Nanobody variants against RraB

RraB is a bacterial protein that inhibits ribonuclease E. The site considered here is a face of beta strands bordered by loops and a helix. Every structure and binding effect below is a computed prediction and may be mistaken.

Target sequence: MQTAAADTDLLETLDGQGDDFSVPRDVDFLMRAPSHEKATVAAGFINDHQYGVATTQKLNGEHTVSVTIHMAIQQHVVLSVSGFMECVASLFGLDYDGWGCTAQKHQP

Starting nanobody: QVQLVESGGGLVQPRGSLRLSCAASGFIGTFYFMSWYRQAPGKEREMVSTIRTKDGSANYSDSVKGRFTISRDNAKNTVYLHMNSLKPEDTAVYYCNAEWADLDPWGQGTQVTVSS

Numbering runs sequentially along each chain, not by an antibody scheme, and mutations always refer to the binder.

At the start, G26 and I28 in the binder's CDR1 loop form backbone hydrogen bonds with target A103 and C101, respectively. Binder Y32 lies across the strands and hydrogen-bonds to target E62. In CDR2, R52 and K54 form salt bridges with target E62 and D97, though both sit near the target's positive R32. In CDR3, W100 covers target D28, L30 and G98 to G100. Each candidate is made from, and compared with, the best design so far, called the reference.

D55S+A58T+E99N ranks about the same as the starting design. Binder positions 55 and 58, in CDR2, make no lasting contact before or after. In CDR3, E99 only grazes target L59 and N60, and N99 grazes L59. These peripheral changes are not kept.

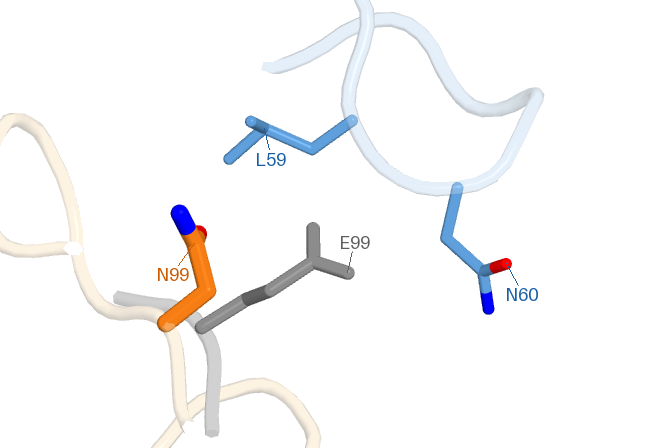
E99N near target L59 and N60, with the old side chain gray, the new one orange and target residues blue. Throughout, dashed lines are the polar contacts of just the one model drawn; only those that persist from model to model count as bonds in the text.

I28K+R52Y is predicted to destabilize the complex greatly, and the model cannot place the binder reliably. Binder I28 had nestled among target L10, L14 and W99, a hydrophobic patch that probably suits a charged lysine poorly. Tyrosine at 52 also cannot replace the salt bridge to target E62.

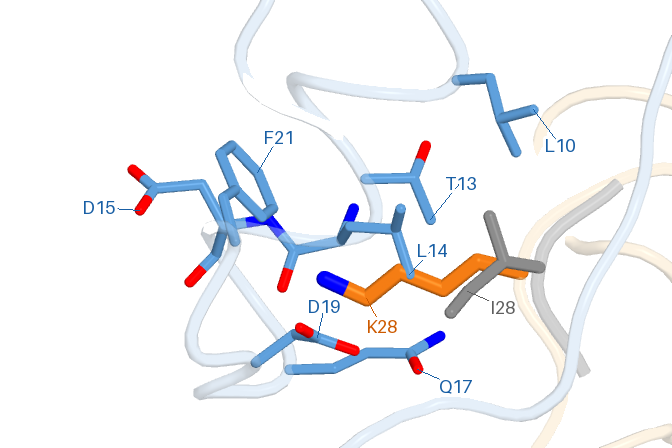
I28K laid onto the earlier pose, near target L10, L14 and D19.

F27L+F33W ranks worse, with an uncertain binding geometry. Binder F27 had rested against target G100 and C101, and F33 against N60. Leucine may cover the flat glycine surface less well, or tryptophan may crowd the N60 loop.

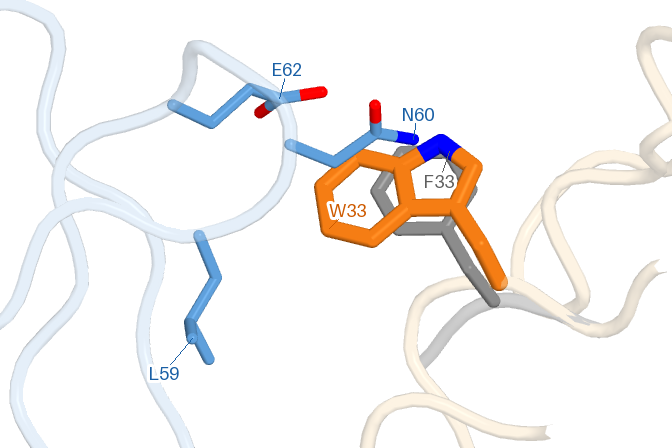
F33W beside target L59, N60 and E62.

With D55S+E99N+L103I, predicted binding is much stronger. Binder I103 reaches target C101, whereas L103 had no stable contact. Binder I28 adds target T102, R52 gains a salt bridge to D97, and W100 trades packing against D28 for a hydrogen bond to its backbone. The other two mutations appeared in the neutral first candidate, which points to L103I, unless A58T masked a benefit there. This becomes the reference.

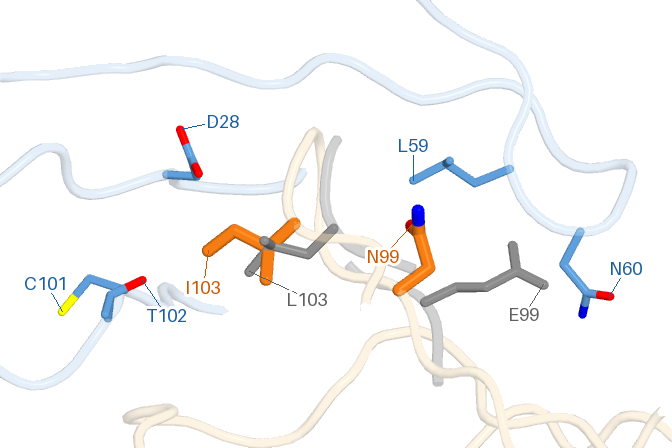
L103I and E99N with target C101, T102, L59 and N60.

M34R+W100F+D102K is favored by the calculation. Binder F100 covers much the same patch as tryptophan, giving up target D97 and the hydrogen bond but lying against D28. Neither R34 nor K102 holds a steady contact, and the K54 salt bridge and I28's contact with target T102 disappear. The contacts do not explain the gain, though added positive charge may suit this acidic target. All three mutations enter the reference.

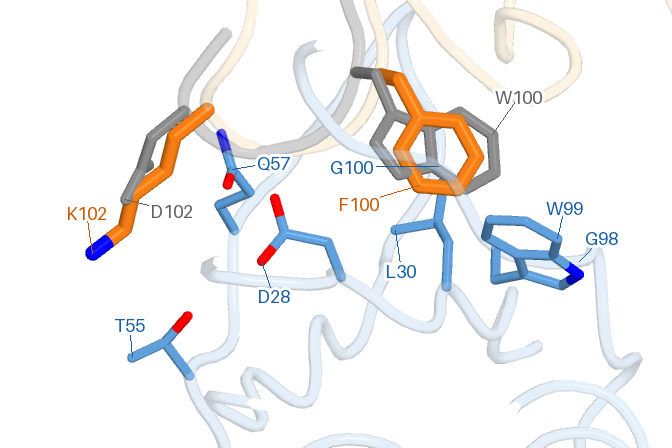
W100F and D102K with target D28, L30, Q57 and G98 to G100.

G26A+F27V+F100I is far less likely to bind, by the model, and no dependable arrangement emerges. Two binder rings that lay over the target's G98 to C101 stretch become short, branched side chains, which probably cover it poorly. Alanine also restricts the backbone that bonds to target A103.

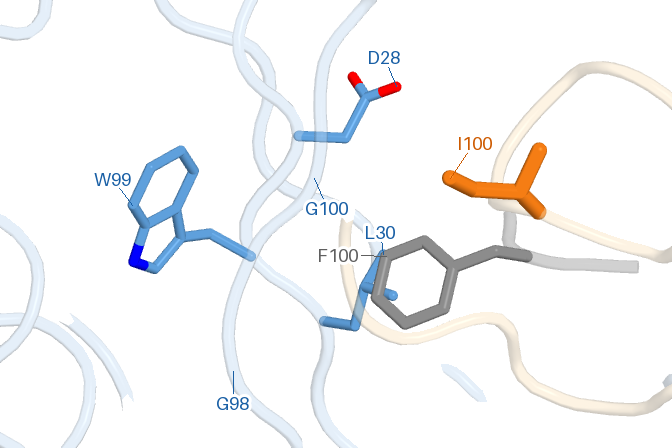
F100I with target D28, L30 and G98 to G100.

I28V+F100I+I103P ranks much worse. Binder V28 keeps its backbone bond but leans toward the target helix at L10, T13 and L14, away from W99 and A103. Binder I100 and P103 lose their predecessors' contacts, and Y32 loses its bond to target E62. New hydrogen bonds from binder T30 and N99 apparently cannot make up for this.

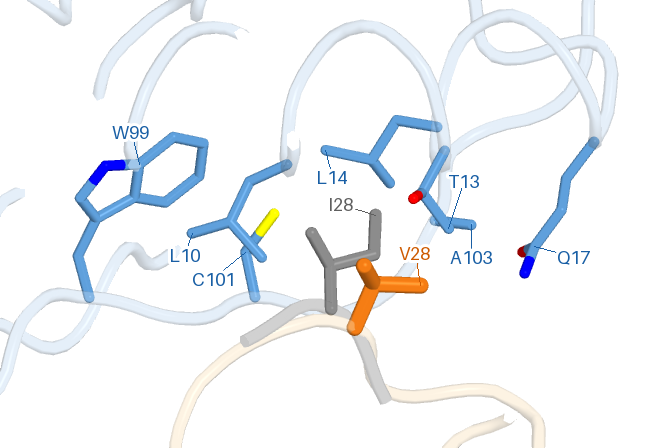
I28V among target L10, T13, L14 and W99.

F100W+K102D gives weaker predicted binding. Tryptophan regains its bond to the backbone of target D28, D102 brushes Q57, and binder I103 leaves C101. Because this reversal retains R34, the earlier gain seems to depend on F100, K102 or both, and an extra hydrogen bond is no guarantee of improvement.

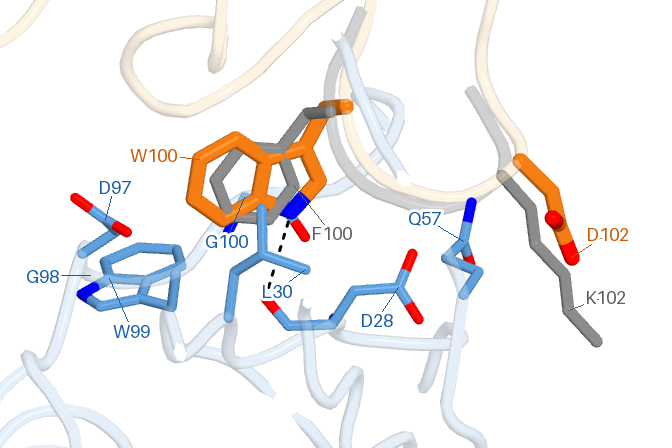
F100W and K102D with target D28, L30, Q57 and D97.

F27Y+N99R is strongly disfavored by the calculation. Binder Y27 still meets target G100 and C101, and R99 presses more closely on L59. However, binder R52 loses target D97 and I103 loses C101. An unpartnered hydroxyl or a charge against leucine could be costly, but the contacts alone hardly explain so large a drop.

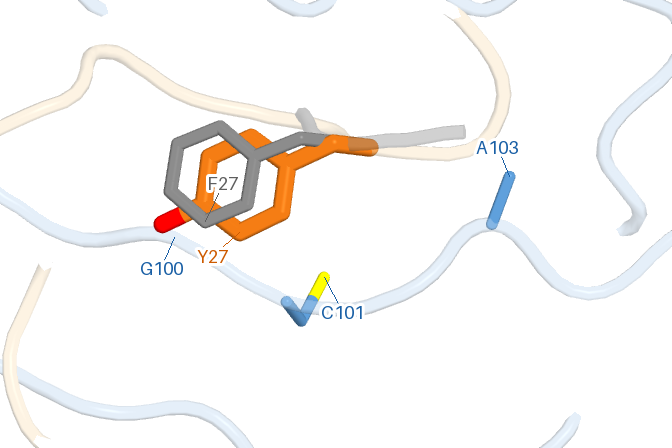
F27Y beside target G100, C101 and A103.

For G26A+F27I, predicted binding is far weaker. Binder A26 preserves the bond to target A103, but I27 reaches only C101 and leaves G100. Neighboring I28 slides from target W99, C101 and A103 toward T13 and Q17, while binder T30 gains a backbone bond to W99. The ring at 27 may help seat the whole loop.

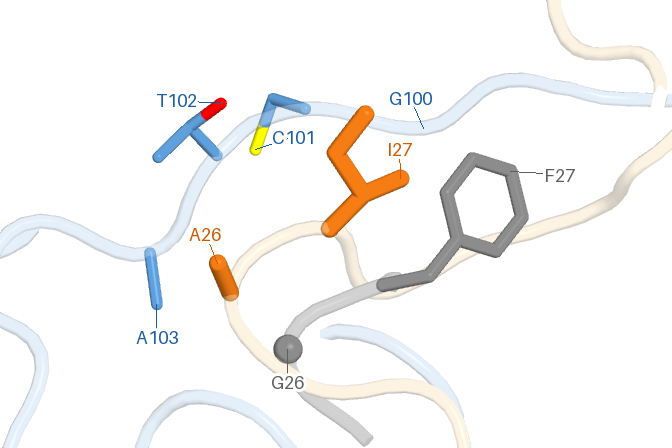
G26A and F27I along target G100 to A103.

F27W+Y32F+N99E ranks worse. Binder W27 extends to target T102, T30 settles against G98 and bonds to W99, and K102 bonds to T68, while binder F33, R52 and I103 each lose a contact. Binder F32 stays on the strands but has no hydroxyl for target E62, and E99 sets a charge against L59. Either could offset the broader packing.

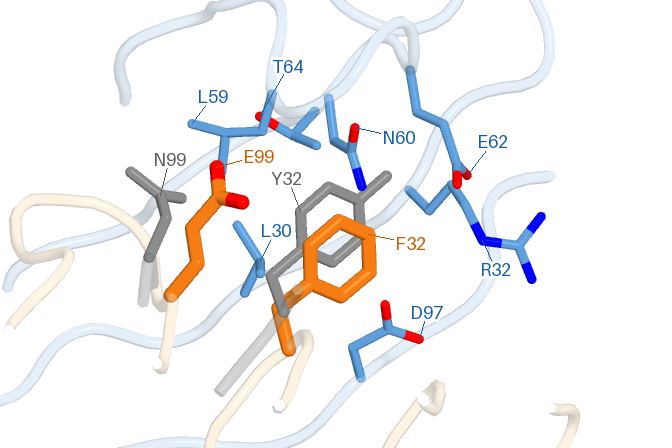
Y32F and N99E with target L30, R32, L59 and E62.

F27N+N99K+F100L is predicted to destabilize the complex severely, leaving the binder's position unresolved. The rings at binder 27 and 100 are again removed together, and lysine replaces the asparagine beside target L59. Lost aromatic coverage is a plausible cause, though it is not isolated.

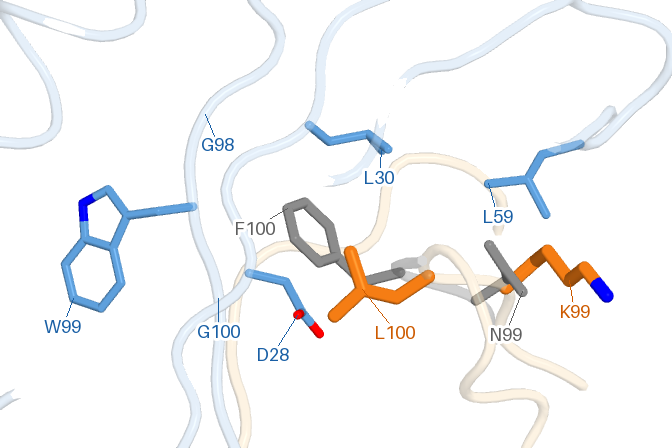
F100L and N99K laid onto the earlier pose, near target D28, L30, L59 and W99.

F27W+N99M is predicted to stabilize the complex. Binder W27 spans target G100 to T102, and M99 lies against L59 and N60. Binder T30 and K102 make the same new contacts as in the previous W27 candidate, and F33, R52 and I103 lose the same ones. The different outcome therefore probably comes from keeping Y32, from placing uncharged methionine against target L59, or both. This is the new reference.

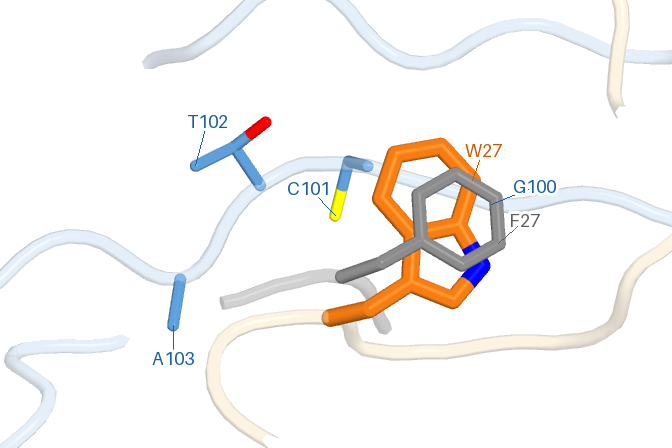
F27W over target G100, C101, T102 and A103.

G29V+F100Y ranks far worse, and its placement is uncertain. Binder G29 had passed close to target L10, W99 and G100, where valine may not fit. Tyrosine adds a hydroxyl to a ring that was lying against target L30 and G98, which might disturb its seating.

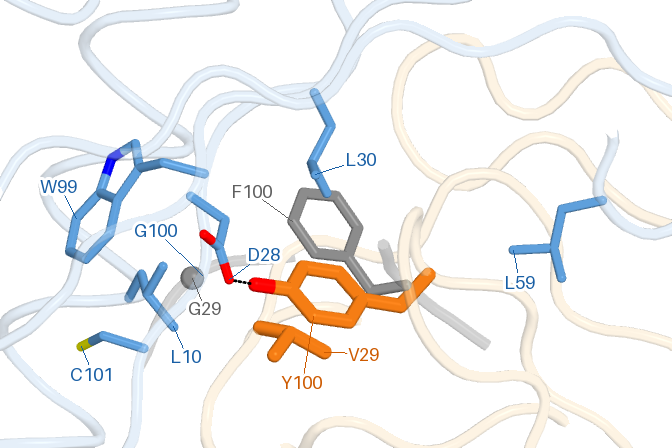
F100Y and G29V with target L10, D28, L30 and W99.

The calculation strongly disfavors T30V+Y32R+A101Y and settles on no trustworthy complex. Binder T30 had followed target G98 and W99, Y32 had covered L30 and L59, and A101 had sat against D28. Arginine brings charge near the target's own R32, and tyrosine may be too large for the alanine's space.

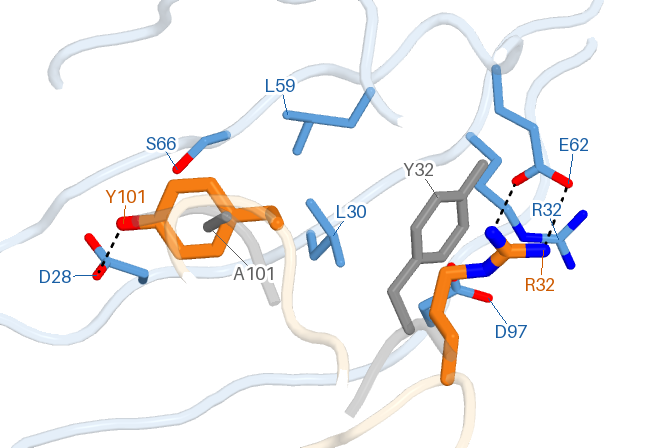
Y32R and A101Y with target D28, L30, R32 and E62.

Y32R+K54N+F100Y makes binding much less likely, by the model. The binder shifts, and its new arginine pairs with target E62 but crowds target R32 and abandons L30 and L59. Binder N54 loses the bond to the backbone of target Y96, while Y100 bonds to D28 but leaves G98 and W99. Binder W27 and I28 also lose contacts. The new polar interactions seem a poor exchange for that packing.

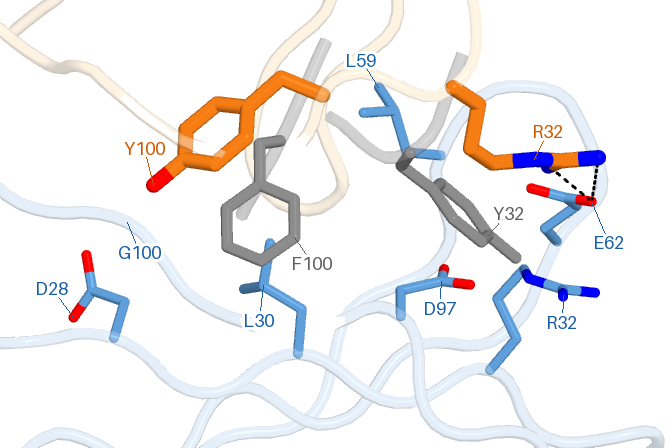
Y32R and F100Y with target D28, L30, R32 and E62.

Predicted binding falls sharply with G29N+K54N+F100P, and the model finds no convincing fit. Proline cannot supply binder F100's broad surface against target L30 and G98, and it constrains CDR3. The asparagines add bulk near target W99 and remove the lysine that reached Y96. Any of these could contribute.

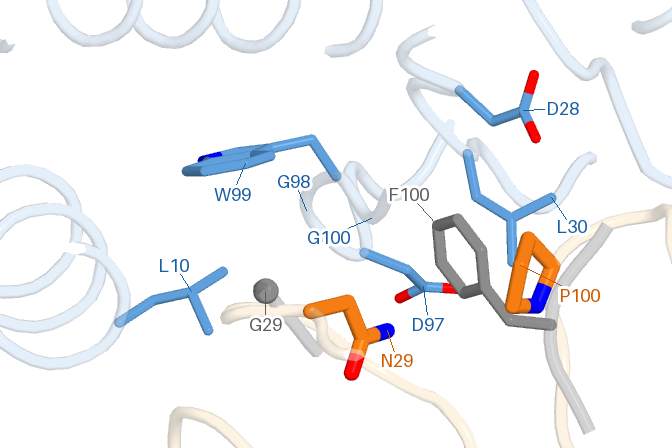
F100P and G29N with target L10, D28, L30 and W99.

G29N+Y32H+F33A ranks much worse. Binder N29 skims the same residues as glycine did. Binder H32 hydrogen-bonds to target E62 and D97 but no longer covers L30, L59 or T64, and A33 does not reach N60. The binder moves, pulling I28 off target I73 and W99, and T30 off G98. Hydrogen bonding at 32 again appears insufficient when packing is lost.

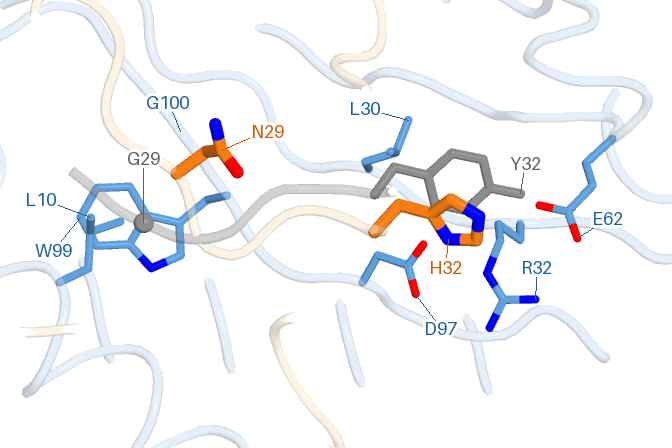
Y32H and G29N with target L10, R32, E62 and D97.

W27Q+I28P+R52I is heavily disfavored by the calculation, with no well-defined binding mode. Glutamine removes the ring over target G100 to T102, and isoleucine cannot pair with E62. Proline lacks an amide hydrogen, so it may also break binder position 28's backbone bond with target C101.

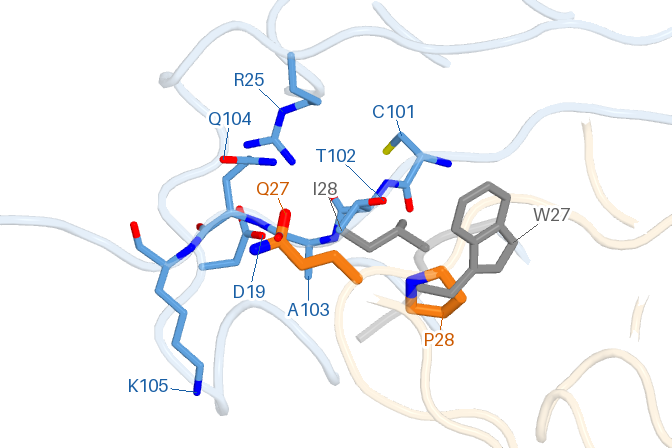
I28P and W27Q laid onto the earlier pose, near target D19, C101, T102 and A103.

The best design overall is the F27W+N99M candidate. It differs from the start by F27W+M34R+D55S+E99M+W100F+D102K+L103I and ranks far better, with a confidently predicted interface.

Final nanobody: QVQLVESGGGLVQPRGSLRLSCAASGWIGTFYFRSWYRQAPGKEREMVSTIRTKSGSANYSDSVKGRFTISRDNAKNTVYLHMNSLKPEDTAVYYCNAMFAKIDPWGQGTQVTVSS

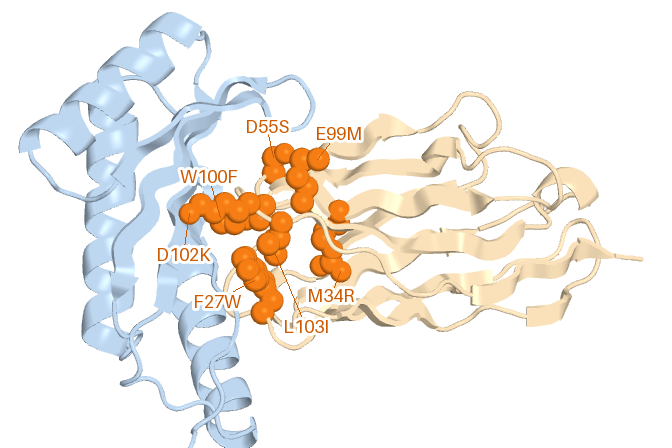
The whole final complex, with the target pale blue, the binder pale orange and side chains that differ from the start as orange spheres.

For this target, the predictions favor a CDR1 that runs along target W99 to A103, held by backbone hydrogen bonds from binder G26, I28 and T30. They favor a large hydrophobic ring at binder 27, tryptophan in the best design, and isoleucine at 28 against target L14, I73 and W99. Binder 32 does best as tyrosine, which both covers target L30 and L59 and bonds to E62, with F33 alongside at N60.

In CDR3, the preferred combination is methionine at 99 against target L59, phenylalanine at 100 over L30 and G98, and a small alanine at 101. Around the edge, the favored binder residues are positive: R52 pairs with target E62, K54 bonds to the backbone of Y96, and K102 ends up in a salt bridge with D28 and a hydrogen bond with T68. Binder I103 arrives with the large gain but does not keep its contact.

The predictions argue against nonaromatic residues at binder 27 or 100, added hydroxyls on those rings, replacing G29, charge or proline at 28, and positive charge at 32 beside target R32. Since the mutations come in groups, these are patterns rather than isolated effects. The most consistent is that new polar contacts do not make up for lost packing over the target's strands.